# Reading a Mixed-Charge Surface: An Antibody Fv against a Sigma-54 DNA-Binding Domain

How does a binder settle on a surface that offers both charges and a greasy patch, all within a few residues? The target is an RNA polymerase sigma factor 54 DNA-binding domain-containing protein from Gammaproteobacteria. Its site combines helices carrying positive K21, R56 and K60 with the neighbouring acids E63 and E64. Beside them runs a loop, G66, F67, L68 and S69, whose middle is hydrophobic and whose backbone can hydrogen-bond. I18, M65 and M72 add more nonpolar surface. A binder here has to match each charge, cover the greasy parts and avoid putting the wrong group in the wrong place.

Structures and outcomes alike are computed: a model predicts how well each design binds, and nothing here has been measured.

Target: MFFSSKVRTLGGGNCSSIVIKSFIKKIINTENHDKPFSDIQISSILNKQGLKVARRTVAKYREEMGFLSSSMRKKNYKLTFKGN

Starting antibody Fv, heavy and light chains: VH: EVQLVESGGGLVQPGGSLRLSCAASGFTFSDYRMSWVRQAPGKGLEWVANIYSDGGSKYYLDSLKGRFTISRDNAKNSLYLQMNSLRAEDTAVYYCARGFLNYGRRSQPWGQGTLVTVSS VL: DIQMTQSPSSLSASVGDRVTITCRASQGIIDELAWYQQKPGKAPKLLLYAASILGSGVPSRFSGSGSGTDFTLTISSLQPEDFATYYCQQRFSAPYTFGQGTKVEIK

Predicted structure:
Amino acid sequence: MFFSSKVRTLGGGNCSSIVIKSFIKKIINTENHDKPFSDIQISSILNKQGLKVARRTVAKYREEMGFLSSSMRKKNYKLTFKGN
Amino acid sequence: EVQLVESGGGLVQPGGSLRLSCAASGFTFSDYRMSWVRQAPGKGLEWVANIYSDGGSKYYLDSLKGRFTISRDNAKNSLYLQMNSLRAEDTAVYYCARGFLNYGRRSQPWGQGTLVTVSS
Amino acid sequence: DIQMTQSPSSLSASVGDRVTITCRASQGIIDELAWYQQKPGKAPKLLLYAASILGSGVPSRFSGSGSGTDFTLTISSLQPEDFATYYCQQRFSAPYTFGQGTKVEIK
């Protein structure tokens, strides 16, 4: 299971963005390097957790935290794996 | 080799306009959020504006809204800052900066800056 | 807006000293804090991001800690090249404010 049960009882808009950013970071930091999650897939995962977030907002938060698109992450993961 | 080169600074009178440019090379420009940050002489750093990779999501320091416009041309690997109605307090070195990278080469490239002086 | 307050504003230290700089956010920013080093006449250089993660090529004598509102940059053994001004920046929400800076001087 990729998520802990820490989503509950935050409340408010600012609390929601804290939670959303934290989840996006966790999803990307634990993703399968052969199949990185796209922004739409991350949005879908978050919506299933009750966090209504658009793909564009996922992309924005992802860029803020320094993560590239899924296609670029896949390329970068392959370079690291291939070098070993 | 990532390079960011600012240009377009200079001396301008209050109420004037300048357009700053930042030429980018050595990375896929269209993938990155870009920023302008300024530093008044002898003072600290101040964030000015961000533009996200989609080119449409733009955010500004509140005091600069309506006077400054950030834009990008992904085909030309270029970032711009249009500065209108300039004031003495806008005097600063203006840096462009790429969004930092959380994988691989964990870095945030900055240009060397271009000086804008607003003086009568 | 989130205000960032650095302490101290300046300090003097000798080579080999342990130096600690603090940064306090006016509201919670999780770990979305970066530290920069700036030498006179140069652009800032990213030292740490996400409060504690070293940028590439940054010496291991630099470390960061904290979450929420209180953050610390530590230089474990100050070197001659570390005399510079240090800035924190919150990257949690616009405007992405910087601290006022901490000047680290020799002596």
């Amino acid at each position: 299971m990729f998520f802990s049960s820490k989503v509950r009882t935050l409340g408010g808009g600012n609390c929601s963005s804290i939670v959303i950013k934290s989840f996006i970071k966790k999803i990307i930091n634990t993703e399968n390097h052969d199949k990185p999650f796209s922004d739409i897939q991350i949005s879908s995962i978050l919506n299933k957790q009750g966090l209504k977030v658009a793909r564009r907002t996922v992309a924005k938060y992802r860029e803020e935290m320094g993560f590239l698109s899924s296609s670029m992450r896949k390329k970068n993961y392959k370079l690291t794996f291939k070098g070993n | 080799e990532v390079q960011l080169v600012e240009s377009g600074g200079g001396l301008v009178q209050p109420g004037g306009s300048l357009r700053l440019s930042c030429a980018a090379s050595g990375f896929t420009f269209s993938d990155y959020r870009m920023s302008w940050v300024r530093q008044a002489p002898g003072k600290g750093l101040e964030w000015v504006a961000n533009i996200y990779s989609d080119g449409g999501s733009k955010y500004y320091l509140d005091s600069l809204k309506g006077r400054f416009t950030i834009s990008r041309d992904n085909a030309k690997n270029s970032l711009y800052l249009q500065m209108n109605s300039l004031r003495a307090e806008d005097t600063a070195v203006y840096y462009c900066a790429r969004g930092f990278l959380n994988y691989g080469r964990r870095s945030q490239p900055w240009g060397q800056g271009t000086l804008v002086t607003v003086s009568s | 807006d989130i205000q960032m307050t650095q302490s101290p504003s300046s300090l003097s230290a000798s080579v080999g000293d342990r130096v600690t700089i603090t940064c306090r956010a006016s509201q919670g920013i999780i770990d979305e804090l970066a530290w920069y080093q700036q030498k006179p006449g140069k652009a800032p250089k990213l030292l740490l991001y996400a409060a504690s993660i070293l940028g590439s090529g940054v010496p291991s004598r630099f470390s960061g800690s904290g979450s929420g509102t209180d953050f610390t940059l530590t230089i474990s053994s100050l070197q001659p090249e570390d005399f510079a001004t240090y800035y924190c920046q919150q990257r949690f929400s616009a405007p992405y404010t910087f601290g006022q800076g901490t000047k680290v001087e020799i002596k």

The prefixes H: and L: mark the binder's heavy and light chains; residues without a prefix belong to the target. Numbering is sequential along each chain, not an antibody scheme. Each variant is compared with the reference, meaning the best design so far, which at first is the starting antibody.

## 1. H:F100V

H:F100 sits in CDR-H3, the third heavy-chain loop. What happens when valine, smaller and not aromatic, takes its place?

Result: the variant ranks lower, and the reference stays as it is. In the reference, the phenylalanine lies against M65 and G66. The model gives no reliable placement for the variant, so valine's own contacts are unknown. A likely reason for the drop is that valine has too little surface to cover what the ring covers.

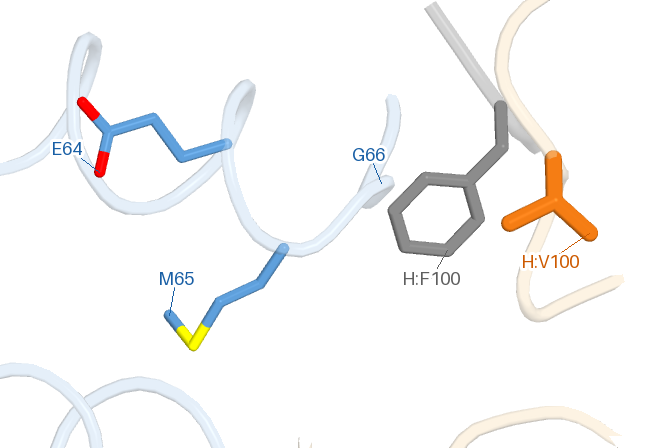
Close-up of H:F100V with target residues E64, M65 and G66; the old side chain is gray, the new one orange and the target's residues blue. Dashes in these pictures mark polar contacts in a single prediction; the text follows the consensus of the predictions, so the two can differ.

## 2. H:F100M/L:E32F

Suppose the same CDR-H3 position receives methionine, which is long and flexible, while L:E32 in CDR-L1 becomes phenylalanine. Can the pair hold the interface?

Result: this variant comes out behind in the prediction, and neither replacement is kept. H:F100 covers M65 and G66, while L:E32 lies along K21 and forms a salt bridge with it. Phenylalanine carries no charge to answer that lysine, which may contribute to the loss. Since the two changes arrive together and the new pose is uncertain, the blame cannot be divided.

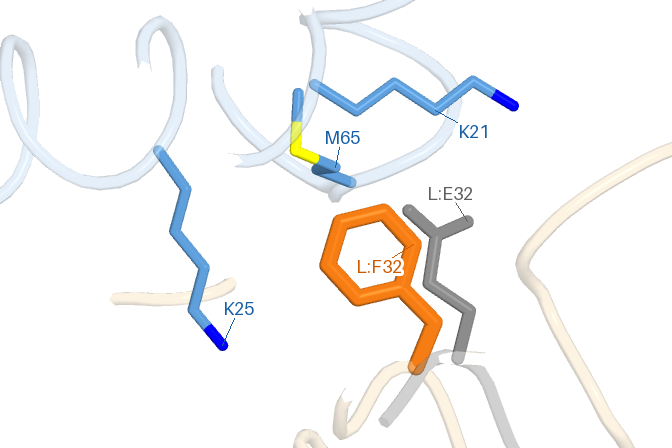
Close-up of L:E32F with target residues K21, K25 and M65.

## 3. H:Y59L/L:E32K

Now L:E32 becomes lysine, reversing its charge, and H:Y59 in CDR-H2 becomes leucine. How does the combination fare?

Result: predicted binding is weaker, so the reference is unchanged. The tyrosine being removed packs against K60 and hydrogen-bonds to it; leucine cannot make that hydrogen bond. On the light chain, a lysine would face K21, like charge against like, where a salt bridge stood before. Either loss could matter, but the variant has no dependable modelled pose and does not separate them.

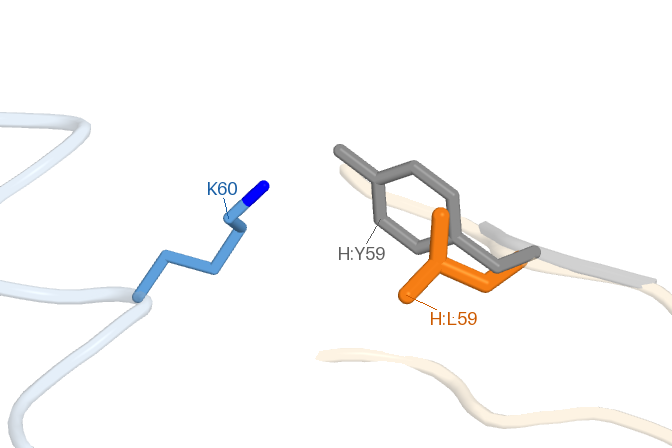
Close-up of H:Y59L, the variant laid onto the earlier design's pose, with target residue K60.

## 4. H:R33Y

H:R33 is in CDR-H1, in a region where the target is acidic. Is a positive arginine the natural choice, or can a neutral, aromatic tyrosine serve?

Result: the replacement is predicted to boost binding by a large margin, and H:Y33 becomes part of the reference. The arginine packs on E64, yet no salt bridge appears in its model. The tyrosine packs on both E63 and E64, and its backbone hydrogen-bonds to E63. The broader contact probably outweighs the lost positive charge. Elsewhere, H:Y59 gives up its hydrogen bond to K60, and L:F92 gains contact with N14.

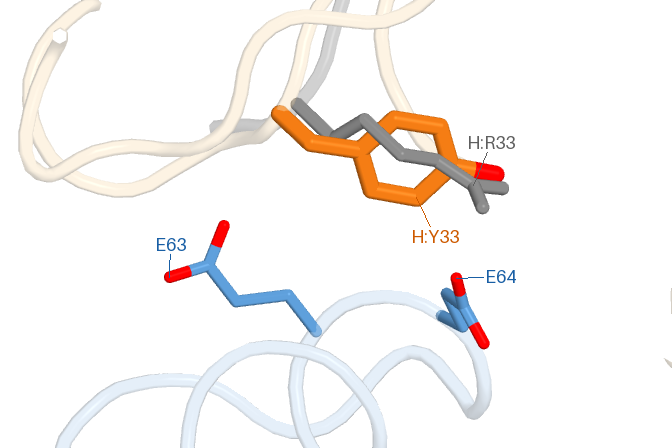
Close-up of H:R33Y with target residues E63 and E64.

## 5. H:D31E/H:S107A

Aspartate and glutamate carry the same charge, but glutamate is one carbon longer. Does that matter at H:31 in CDR-H1, when H:S107 in CDR-H3 also becomes alanine?

Result: the variant ranks higher, and both replacements are carried forward. H:D31 makes only glancing contact with L68, S69 and M72. H:E31 hydrogen-bonds to S69, to both its side chain and its backbone, and packs on M72. The extra length plausibly lets the acid reach these partners. H:107 has no steady target contact before or after, so H:D31E is the likelier source of the gain, though no variant tests it alone. Some contacts are lost, including the salt bridge between L:D31 and K25.

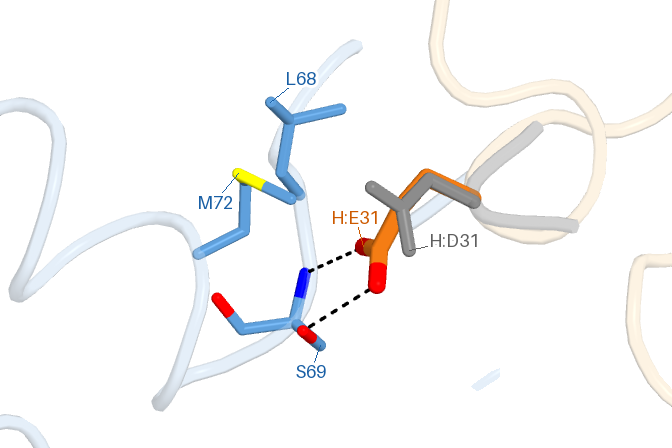
Close-up of H:D31E with target residues L68, S69 and M72.

## 6. L:F92I

L:F92 belongs to CDR-L3. If its aromatic ring gives way to the branched, aliphatic side chain of isoleucine, is hydrophobicity alone enough?

Result: the replacement is predicted to be strongly damaging, and phenylalanine stays. Isoleucine still packs on I18, touches K21, and keeps the backbone hydrogen bond to K21, but contact with N14 disappears. L:E32 also trades its salt bridge with K21 for one with K25, and H:Y33 loses its backbone hydrogen bond to E63. The smaller, non-aromatic side chain may anchor this edge less well, although the surviving contacts leave the size of the fall only partly explained.

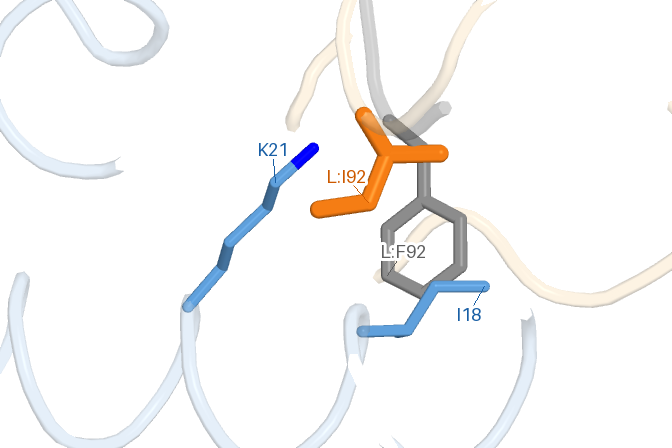
Close-up of L:F92I, the old binder laid onto the new pose, with target residues I18 and K21.

## 7. H:L101D/L:F92I

The same light-chain replacement returns, now with H:L101 in CDR-H3 changed to aspartate. What does the pair do?

Result: it comes out behind in the prediction, and the reference does not move. H:L101 packs on L68, whereas aspartate only grazes G66. L:I92 keeps I18 but loses both N14 and the backbone hydrogen bond to K21. H:Y103 picks up contacts with R73 and Y77, without rescuing the result. A charged group is a poor substitute for a greasy one beside L68, but L:F92I is already unfavorable by itself, so this pair cannot show what H:L101D costs.

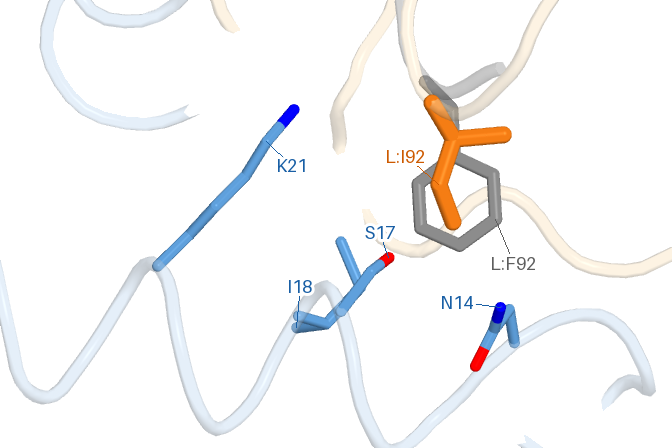
Close-up of L:F92I with target residues N14, S17, I18 and K21.

## 8. L:Y96L

L:Y96, in CDR-L3, has a ring and a hydroxyl. Leucine keeps some bulk but has neither. Will bulk do?

Result: predicted binding is much weaker, and tyrosine remains. The tyrosine hydrogen-bonds to E64; the leucine has no steady contact with the target. Being nonpolar, leucine cannot replace that bond. The effects also spread: the salt bridges from H:D54 to R56 and from L:E32 to K21 both vanish, while H:Y59 regains a hydrogen bond to K60.

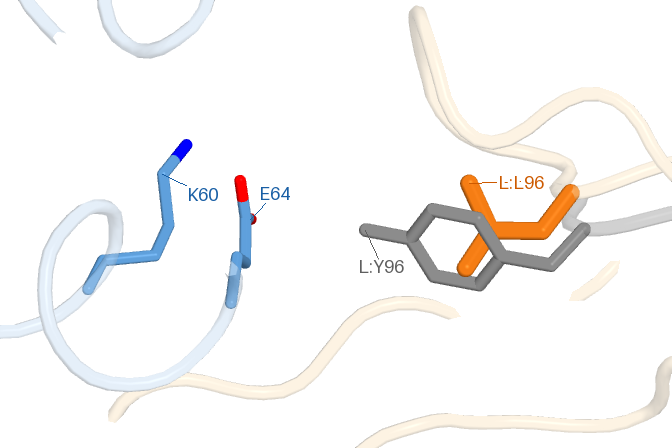
Close-up of L:Y96L with target residues K60 and E64.

## 9. H:F100G

Back to H:100 in CDR-H3, this time with glycine, which has no side chain beyond a hydrogen. How much rests on this residue?

Result: the variant ranks far lower, and phenylalanine is retained. In the current reference, H:F100 packs on E64, M65 and G66. Glycine leaves only slight contact with E63 and G66. Neighbours suffer as well: H:L101 no longer packs on L68, and H:N102 loses its side chain's hydrogen bond to the backbone of M65. The simplest inference is that removing the ring leaves nonpolar surface uncovered.

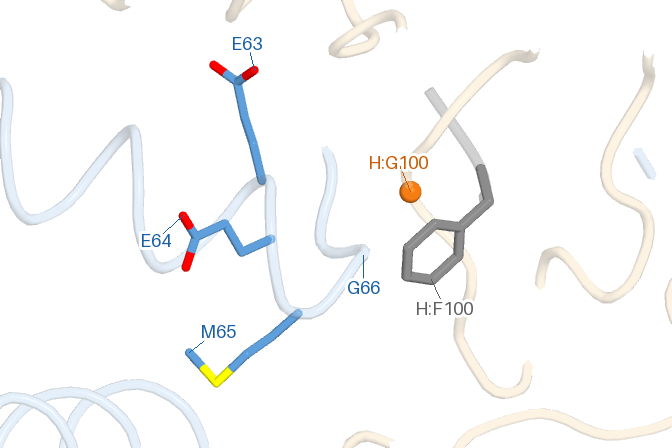
Close-up of H:F100G with target residues E63, E64, M65 and G66.

## 10. H:Y52I

H:Y52 lies in CDR-H2. Isoleucine is hydrophobic too, but it has no hydroxyl and no ring. Can it stand in?

Result: the replacement is predicted to be severely damaging, and the reference keeps its tyrosine. H:Y52 packs on K60, E63 and E64 and hydrogen-bonds to E64; isoleucine packs only on E63. It cannot form the lost hydrogen bond, which probably contributes. The modelled pose also shifts, and H:E31 loses its hydrogen bonds to S69, so the harm reaches beyond one side chain.

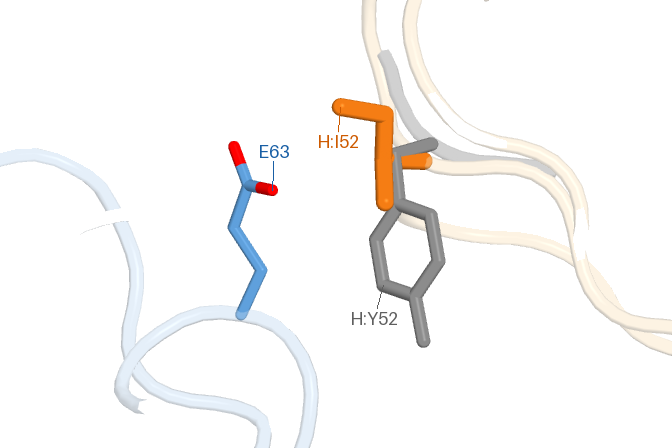
Close-up of H:Y52I, the old binder laid onto the new pose, with target residue E63.

## 11. H:L101D

Here is aspartate at H:101 in CDR-H3 again, now on its own. What does the single replacement reveal?

Result: predicted binding is weaker, and leucine stays. H:L101 packs on L68, but aspartate makes only faint contact with G66 and L68. A charged side chain gains little from a hydrophobic neighbour, which fits the result. L:D31 recovers its salt bridge with K25, yet this does not make up the difference.

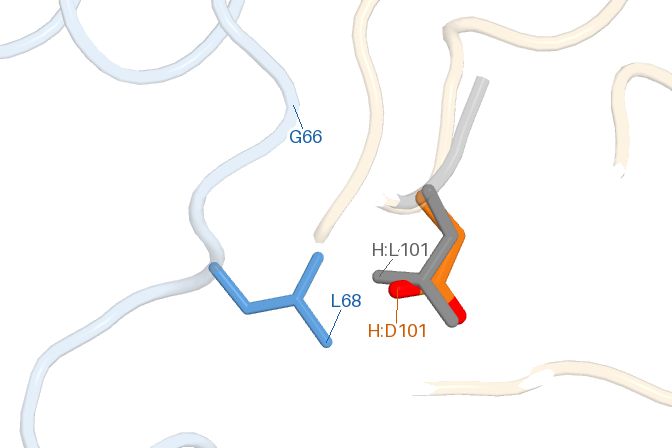
Close-up of H:L101D with target residues G66 and L68.

## 12. L:I30V

L:I30 is in CDR-L1. Valine is its close relative, branched and nonpolar but one carbon smaller. Can so small a trim register at all?

Result: the variant comes out ahead in the prediction, and L:V30 joins the reference. Both side chains pack on I18, so the hydrophobic match is preserved. The contacts do not show why valine does better; a slightly easier fit is possible, but that is only a guess.

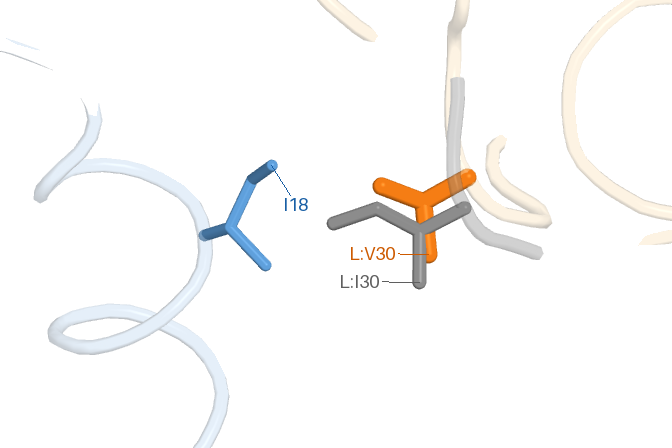
Close-up of L:I30V with target residue I18.

## 13. H:Y59H

H:Y59 in CDR-H2 now becomes histidine, a smaller and more polar ring. Is any ring good enough?

Result: the replacement ranks lower, and tyrosine is kept. H:Y59 packs on K60, while the histidine scarcely meets it. Its smaller ring probably covers less of the lysine. H:S57 now packs on K60 and H:Y103 on N76, but these gains do not offset the loss.

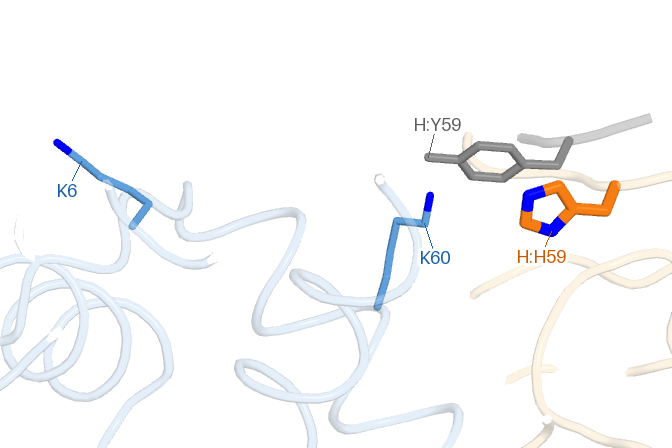
Close-up of H:Y59H with target residues K6 and K60.

## 14. L:Y96K

At L:96 in CDR-L3, lysine brings a positive charge to a site with an acid nearby. Does charge pairing beat tyrosine?

Result: the variant is predicted to diminish binding, and the reference stands. Lysine does form a salt bridge with E64. The tyrosine, however, hydrogen-bonds to both E64 and K60, and the contact with K60 is gone. Placing one positive charge near another may offset what the salt bridge earns.

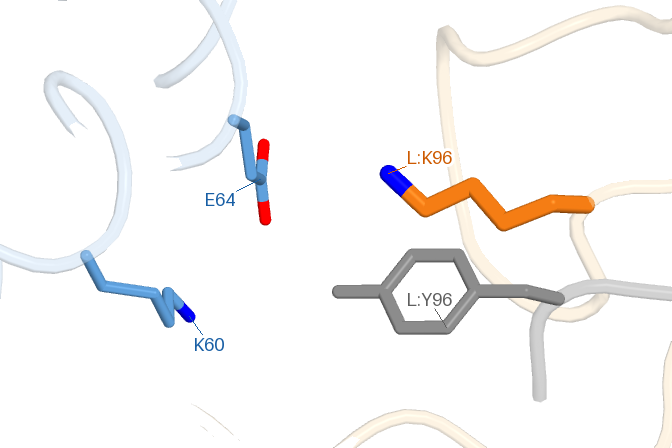
Close-up of L:Y96K with target residues K60 and E64.

## 15. L:G28K

L:G28 is in CDR-L1. What does a long, charged lysine add here?

Result: the replacement is predicted to be tolerated, with rank essentially unchanged, and it is not carried forward. Neither glycine nor lysine has a steady contact with the target, which fits so neutral an outcome.

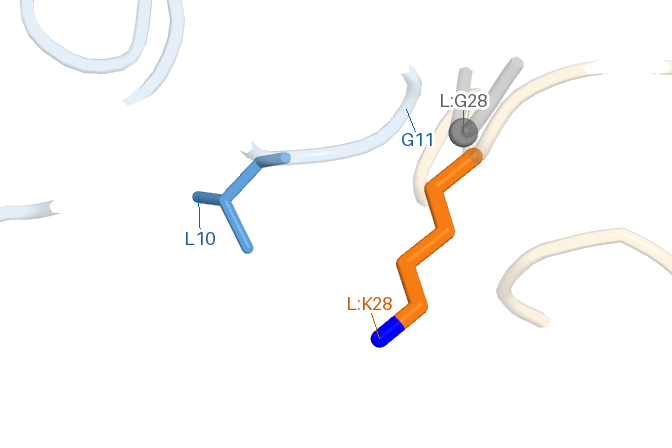
Close-up of L:G28K with target residues L10 and G11.

## The best design and what this target wants

The best design carries H:D31E, H:R33Y, H:S107A and L:I30V, and is predicted to bind far more strongly than the starting antibody.

Final heavy and light chains: VH: EVQLVESGGGLVQPGGSLRLSCAASGFTFSEYYMSWVRQAPGKGLEWVANIYSDGGSKYYLDSLKGRFTISRDNAKNSLYLQMNSLRAEDTAVYYCARGFLNYGRRAQPWGQGTLVTVSS VL: DIQMTQSPSSLSASVGDRVTITCRASQGIVDELAWYQQKPGKAPKLLLYAASILGSGVPSRFSGSGSGTDFTLTISSLQPEDFATYYCQQRFSAPYTFGQGTKVEIK

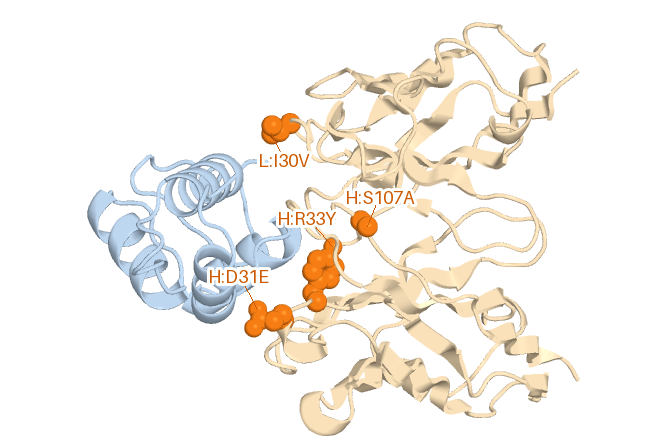
The whole final complex, with the target pale blue, the binder pale orange and the side chains that differ from the start shown as orange spheres.

What do the predictions favor? Around K60, E63 and E64, they favor tyrosines at H:33, H:52, H:59 and L:96, which combine broad contact with, at several positions, hydrogen bonds. Opposite charge alone is no guarantee: arginine at H:33 ranks below tyrosine, as does lysine at L:96 despite its salt bridge.

Along the loop, H:100 wants a large aromatic side chain; valine and glycine each fall short, and methionine fails in a pair that leaves its own part unclear. H:101 wants a nonpolar residue against L68, not aspartate. At H:31, glutamate appears better than aspartate for reaching S69 and M72, with the caution that it was changed alongside H:107.

On the light chain, L:92 favors phenylalanine over isoleucine, and L:30 favors a compact aliphatic residue against I18. An acid at L:32 suits K21, but its replacements were tried only in pairs, so that lesson rests mainly on the salt bridge. L:28 looks indifferent to the one change tried.

The things to avoid are shrinking the aromatic anchors, placing charge against L68, and trusting a single new salt bridge to repay lost contacts.